A binder for this site on a PqqD family protein from Clostridiaceae had to satisfy the hydrogen-bonding groups along an exposed strand edge while covering the hydrophobic patches beside it, which were bordered by charged side chains.

Target sequence: MEVFSMVRNVYKRNILYRIRKLDNRNILFGPSHCLELNELALLIWNNLNGENNTEYLINLIQSQYEEIDKETIEKDILDFIEGLADKNIINACV

Starting minibinder: MSRRERLIEEFEKAFKQMLKENRSASASSSGGRLFNFYDWDMVRKFLPEKFSDEEFEELKAFFTF

All structures and binding outcomes were computed, and none was tested by experiment. Each step applied one or more swaps to the template, meaning the best design up to that point.

## Step 1: position 19

The binder bearing leucine 19 to isoleucine was predicted to stick to the target about as well as the template. Both isomers lay against target Arg25 from the first helix, suggesting that branching mattered little here. Leu19 stayed.

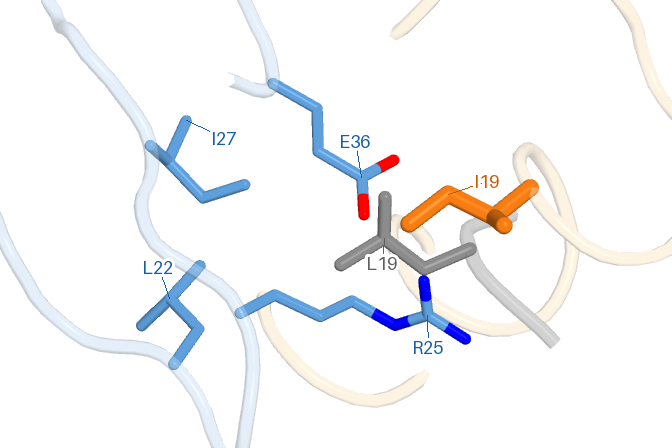
Leucine 19 to isoleucine near target Arg25 and Glu36, with the old side chain gray, the new one orange and target residues blue. Here and below, any dashes link polar atoms that lie close in one sampled model; only those that persist from model to model count as bonds in the text.

## Step 2: position 38

Swapping tyrosine 38 to phenylalanine in the binder's strand left predicted binding essentially unchanged. Backbone pairing with target Cys34 survived, although packing against it lapsed. Elsewhere, binder Lys16 gained a salt bridge to target Asp23, and binder Arg33 lost its hydrogen bond to target Asn38. The hydroxyl appeared dispensable, but the template kept Tyr38.

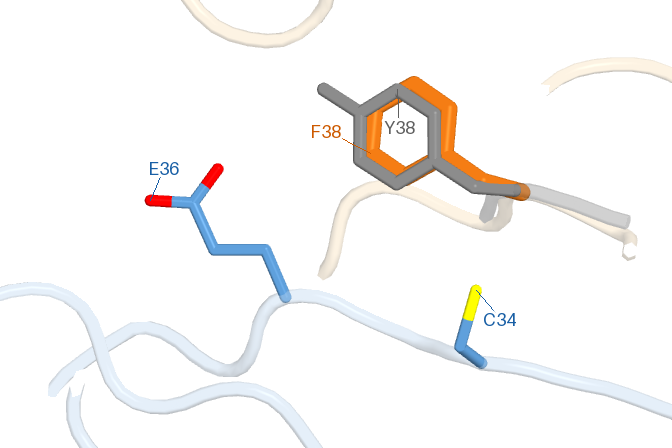
Tyrosine 38 to phenylalanine beside target Cys34 and Glu36.

## Step 3: positions 35 and 64

Between the template and a variant with phenylalanine 35 to tyrosine and threonine 64 to isoleucine, neither was the better predicted binder. In the strand, Tyr35 added target Leu37 to the existing contacts with target Leu35 and Phe80. In the third helix, Ile64 covered target Gly30 and Pro31 as threonine had. The pair was not adopted.

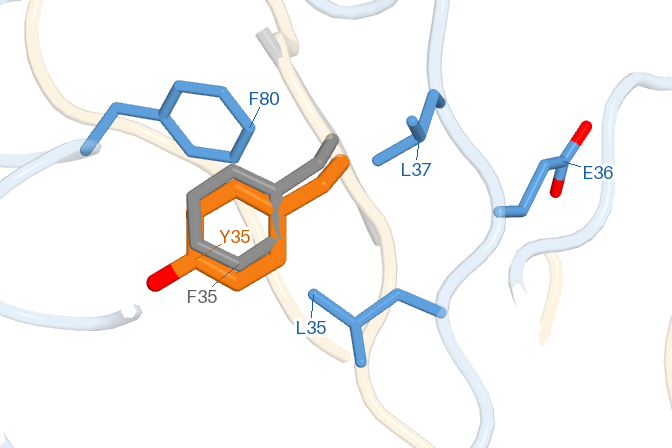
Phenylalanine 35 to tyrosine among target Leu35, Leu37 and Phe80.

## Step 4: positions 12, 16 and 19

With glutamate 12 to arginine, lysine 16 to leucine and leucine 19 to isoleucine, all in the first helix, the binder was predicted to hold the target better than the template. Arg12 still touched target Leu22 and added a salt bridge to target Asp23. Leu16 reached target Leu22 as well as Asp23, plausibly extending the hydrophobic cover, while Ile19 remained on target Arg25. Binder Arg23 also paired with target Glu36, and binder Phe65 lost a hydrogen bond to target Arg18. No single swap could be credited, and all three were carried forward.

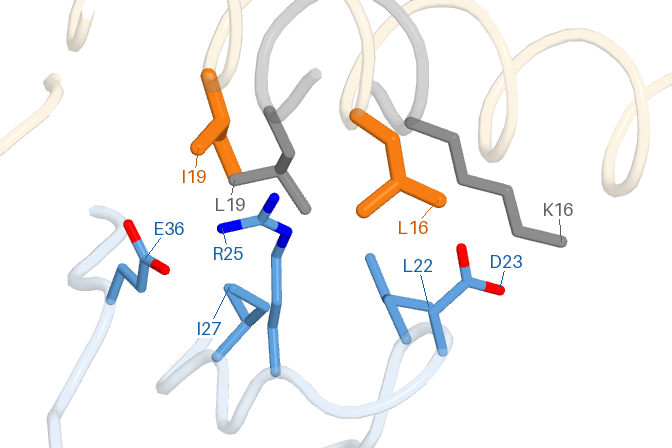
Leucine 19 to isoleucine and lysine 16 to leucine near target Leu22, Asp23 and Arg25.

## Step 5: position 15

Changing phenylalanine 15 to histidine greatly weakened predicted binding. From the first helix, Phe15 had covered target Leu22, Ile27, Phe29 and Cys34, whereas the variant could not be placed reliably. A smaller, polar ring probably suited this hydrophobic patch poorly, and Phe15 stayed.

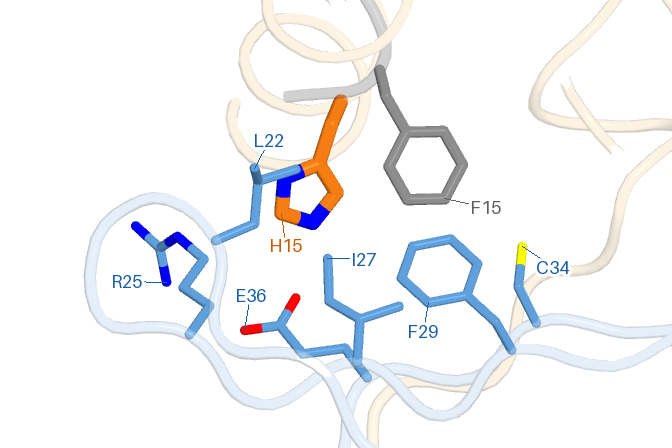
Phenylalanine 15 to histidine facing target Leu22, Ile27, Phe29 and Cys34.

## Step 6: positions 34 and 64

Of the template and a variant with leucine 34 to phenylalanine and threonine 64 to aspartate, the better predicted binder was the template. Loop residue Leu34 had paired its backbone with target Asn38 and nestled against target Leu40, Asp76 and Phe80, while Thr64 had touched target Phe29 and Gly30. The discarded variant had no dependable modelled position. Crowding at 34 or charge beside a nonpolar surface at 64 could have been responsible.

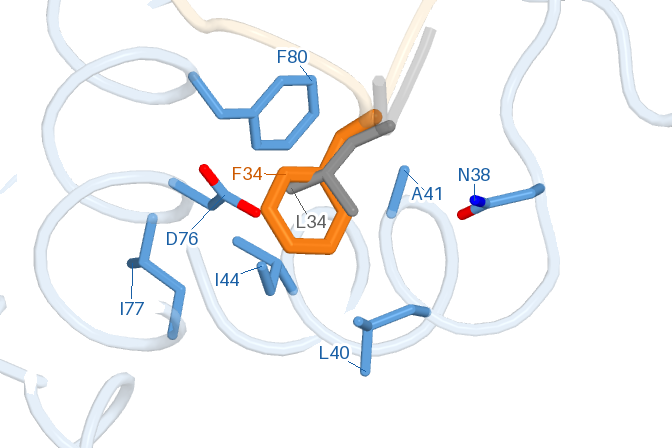
Leucine 34 to phenylalanine near target Asn38, Leu40, Asp76 and Phe80.

## Step 7: positions 12, 15 and 38

The binder bearing arginine 12 to valine, phenylalanine 15 to tyrosine and tyrosine 38 to methionine was predicted to stick far less well than the template. Its placement was uncertain, and it was dropped. The swaps removed the charge that paired with target Asp23, brought a hydroxyl to the patch around target Phe29, and took away the ring beside target Cys34. Their effects could not be separated.

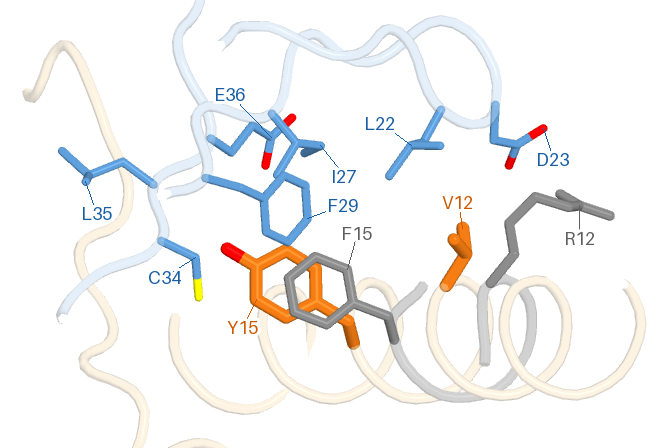
Phenylalanine 15 to tyrosine and arginine 12 to valine near target Leu22, Asp23, Ile27 and Phe29.

## Step 8: position 37

Swapping phenylalanine 37 to isoleucine in the binder's strand strengthened predicted binding. Ile37 preserved the contacts with target Leu35 and Lys87 and also touched target His33. It may have combined a preference for strand geometry with enough bulk to fill this space. It joined the template.

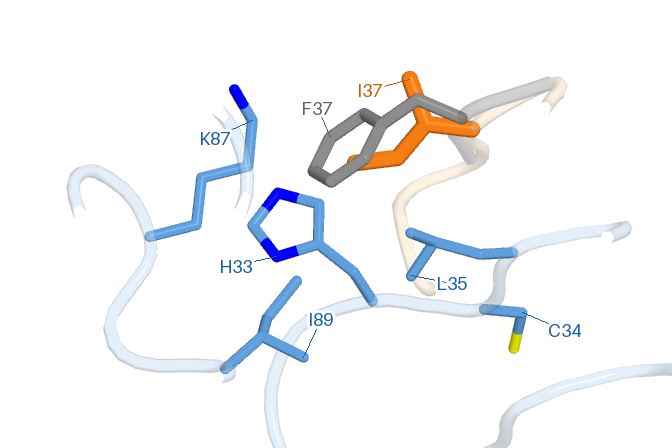
Phenylalanine 37 to isoleucine among target His33, Leu35 and Lys87.

## Step 9: position 35

Between the template and a variant with phenylalanine 35 to tyrosine alone, the better predicted binder was the variant. Both rings rested on target Leu35, Leu37 and Phe80, so the contacts did not explain the gain. Tyr35 was retained. Its neutral showing in step 3 had come on an earlier template and alongside another swap.

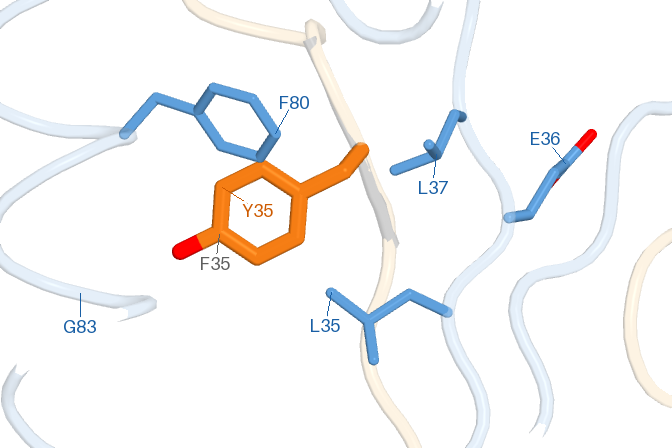
Phenylalanine 35 to tyrosine against target Leu35, Leu37 and Phe80.

## Step 10: positions 16, 23 and 65

With leucine 16 to histidine, arginine 23 to histidine and phenylalanine 65 to aspartate, the binder was predicted to hold the target less well than the template. In the first helix, His16 left target Leu22 and only grazed target Asp23 and Arg25. His23 gave up the salt bridge to target Glu36, though it also relieved a close approach of like charges with target Arg25. Terminal Asp65 kept a hydrogen bond to target Arg18 but lost the one to target Arg20. Any of these losses could have contributed, and the template stood.

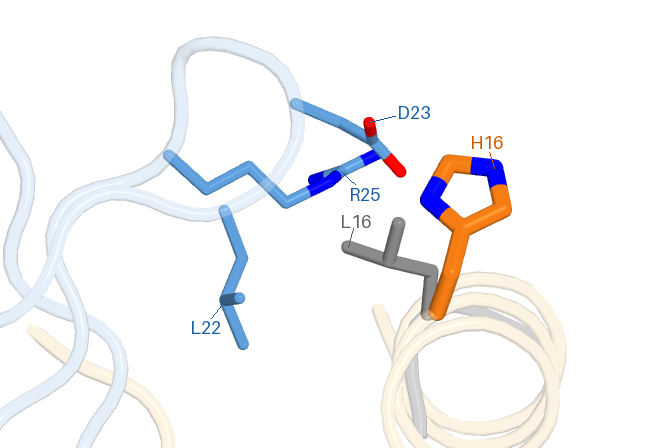
Leucine 16 to histidine near target Leu22, Asp23 and Arg25.

## Step 11: positions 16, 38 and 63

Combining leucine 16 to tyrosine, tyrosine 38 to aspartate and phenylalanine 63 to tyrosine sharply weakened predicted binding. No trustworthy complex emerged, and none of the swaps was kept. Leu16 had covered target Leu22, Tyr38 had paired with target Cys34, and Phe63, in the third helix, had lain on target Arg20 and Phe29. Each replacement was more polar, and aspartate generally suits strands poorly, but the cause remained unresolved.

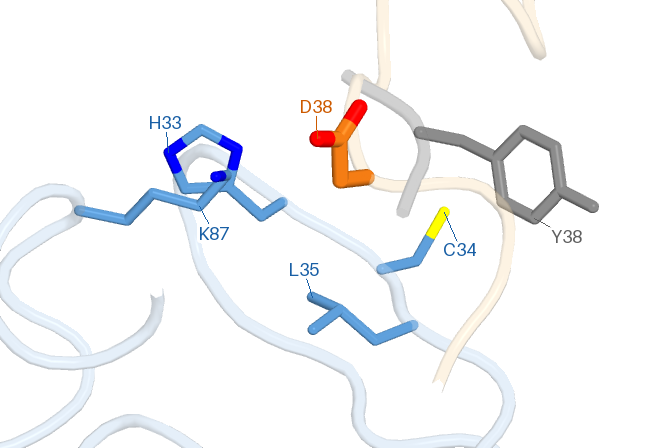
Tyrosine 38 to aspartate near target His33, Cys34 and Leu35.

## Step 12: positions 31 and 36

Of the template and a variant with glycine 31 to serine and asparagine 36 to leucine, the better predicted binder was the variant. In the loop, Ser31 brushed target Asp76, where glycine had made no lasting contact. Leu36 maintained backbone pairing with target Glu36 but gave up asparagine's additional hydrogen bond. A steadier loop or strand might have outweighed that loss, though the contacts offered no clear explanation. Both swaps were carried forward.

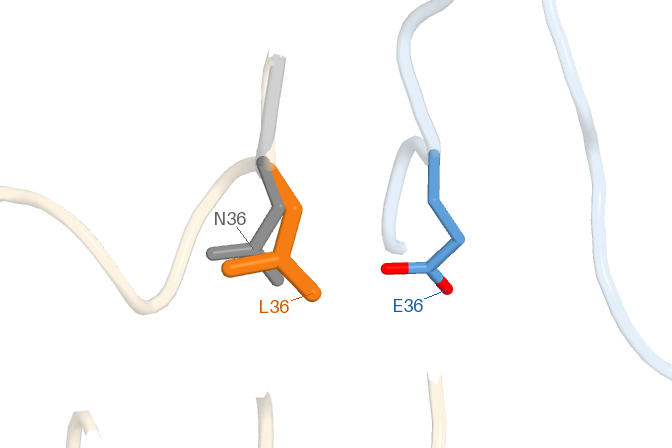
Asparagine 36 to leucine opposite target Glu36.

## Step 13: position 33

The binder bearing arginine 33 to glycine was predicted to stick about as well as the template. This loop position kept its backbone hydrogen bond to target Asn38, which apparently required no side chain. Arg33 stayed.

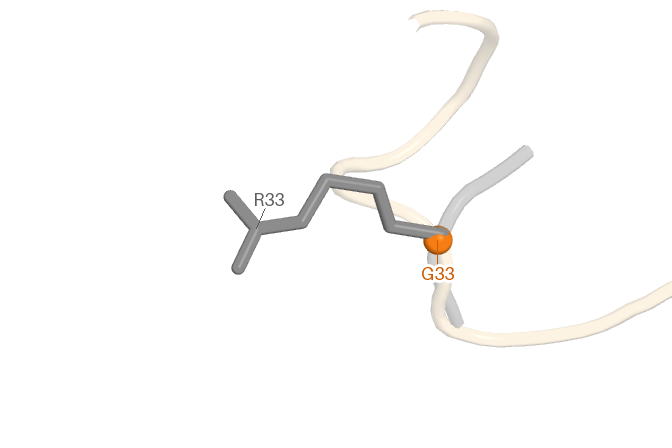
Arginine 33 to glycine, with no target residue close enough to be drawn.

## Step 14: position 38

Changing tyrosine 38 to histidine greatly weakened predicted binding. Backbone pairing with target Cys34 persisted, and elsewhere binder Phe15 picked up target Leu22 and binder Arg33 formed a salt bridge with target Asp76. The contacts therefore did not account for the drop. Since phenylalanine had been tolerated, a larger, more hydrophobic ring might have supported the binder's strand better. Tyr38 remained.

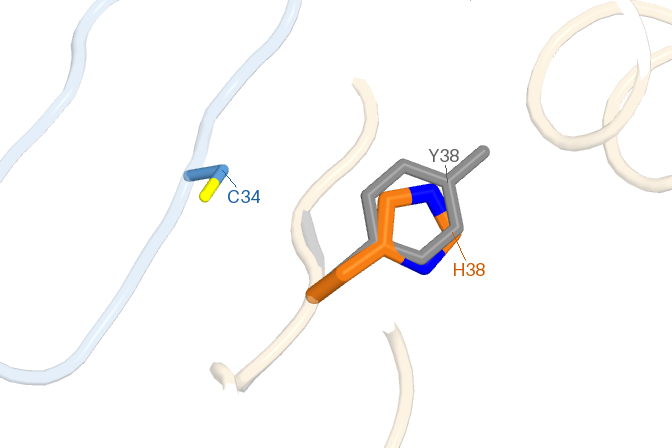
Tyrosine 38 to histidine beside target Cys34.

## Step 15: position 12

Between the template and a variant with arginine 12 to glutamate, neither was the better predicted binder. This reversion in the first helix preserved contact with target Leu22 but removed the salt bridge to target Asp23, suggesting that the ion pair contributed little. Arg12 was left in place.

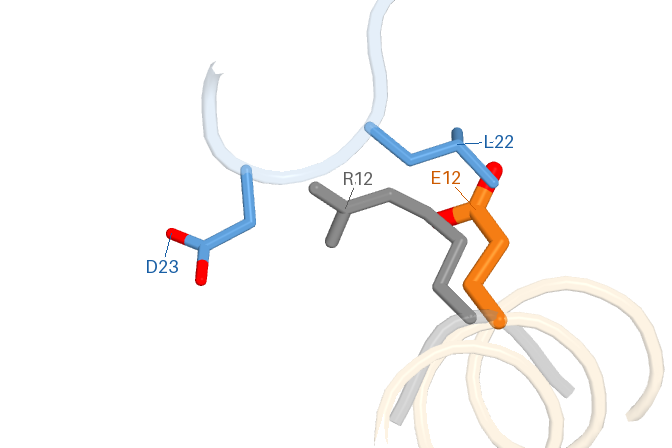
Arginine 12 to glutamate near target Leu22 and Asp23.

## Step 16: positions 19, 20 and 65

With isoleucine 19 to phenylalanine, lysine 20 to phenylalanine and phenylalanine 65 to tryptophan, the binder was predicted to hold the target far less well than the template. In the first helix, Phe19 shifted from target Arg25 to target Leu35 while still touching target Glu36, and Phe20 merely skimmed Arg25, as lysine had. Terminal Trp65 retained the backbone hydrogen bond to target Arg18. The added bulk may have disturbed the helix's seating, but no swap was isolated, and all were discarded.

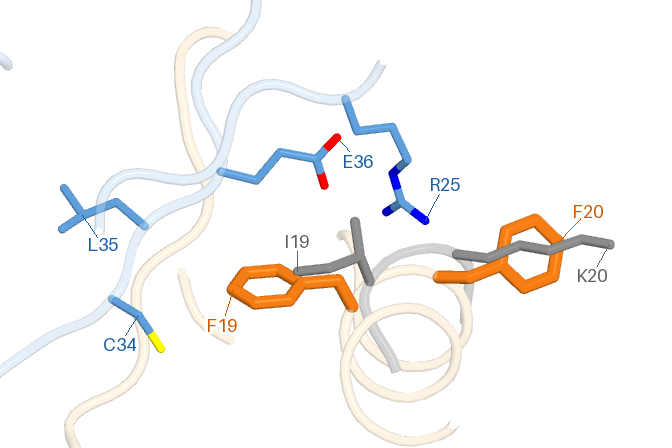
Isoleucine 19 to phenylalanine and lysine 20 to phenylalanine near target Arg25, Leu35 and Glu36.

## Step 17: positions 37, 38 and 63

Combining isoleucine 37 to valine, tyrosine 38 to aspartate and phenylalanine 63 to tyrosine sharply weakened predicted binding. The shorter Val37 lost target His33 and Lys87 and only grazed target Cys34 and Leu35. Asp38 and Tyr63 kept their predecessors' contacts, but binder Phe15 slipped off target Phe29, and binder Leu16 off target Leu22 and Arg25. Thinner packing at 37 and the missing ring at 38 were both plausible causes. The template was unchanged.

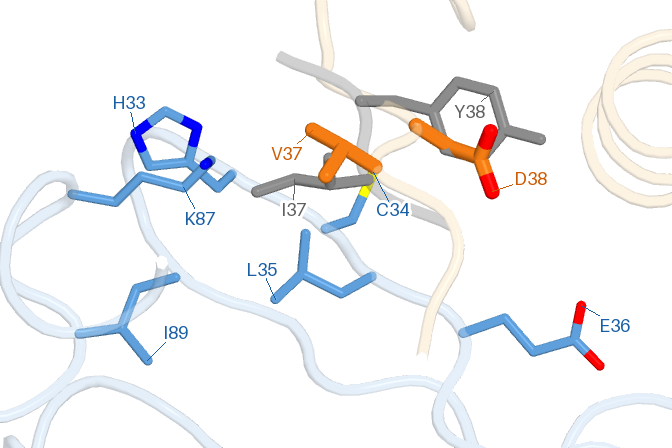
Isoleucine 37 to valine and tyrosine 38 to aspartate near target His33, Cys34, Leu35 and Lys87.

## The resulting design

The best design came from step 12. It differed from the start by Arg12, Leu16, Ile19, Ser31, Tyr35, Leu36 and Ile37, and was predicted to bind far better, through a confidently modelled interface.

Final sequence: MSRRERLIEEFRKAFLQMIKENRSASASSSSGRLYLIYDWDMVRKFLPEKFSDEEFEELKAFFTF

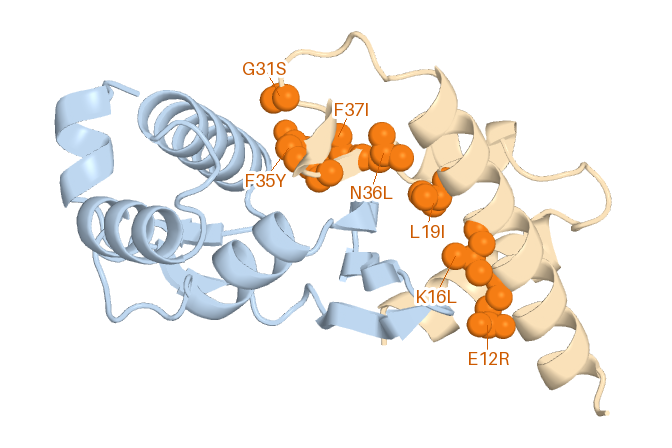
The whole final complex, with the target pale blue, the binder pale orange and side chains that differ from the start as orange spheres.

The predictions favored backbone pairing of binder positions 34, 36 and 38 with target Asn38, Glu36 and Cys34, flanked by hydrophobic side chains. On one side, binder Leu34, Tyr35 and Ile37 together covered target Leu35, Leu37, Leu40 and Phe80. On the other, binder Phe15 and Leu16 covered target Ile27, Phe29 and Leu22, joined around Phe29 by binder Phe11, Trp40 and Phe63.

Single swaps supported phenylalanine at binder position 15, tyrosine at 35, isoleucine at 37, and tyrosine or phenylalanine at 38. Leucine and isoleucine served equally at 19, and the positive charges at 12 and 33 appeared optional. The predictions disfavored histidine at 15 or 38. With less certainty, because these swaps came only in combinations, they also disfavored aspartate at 38, polar rings at 16, larger rings at 19 or 34, and a shorter side chain at 37.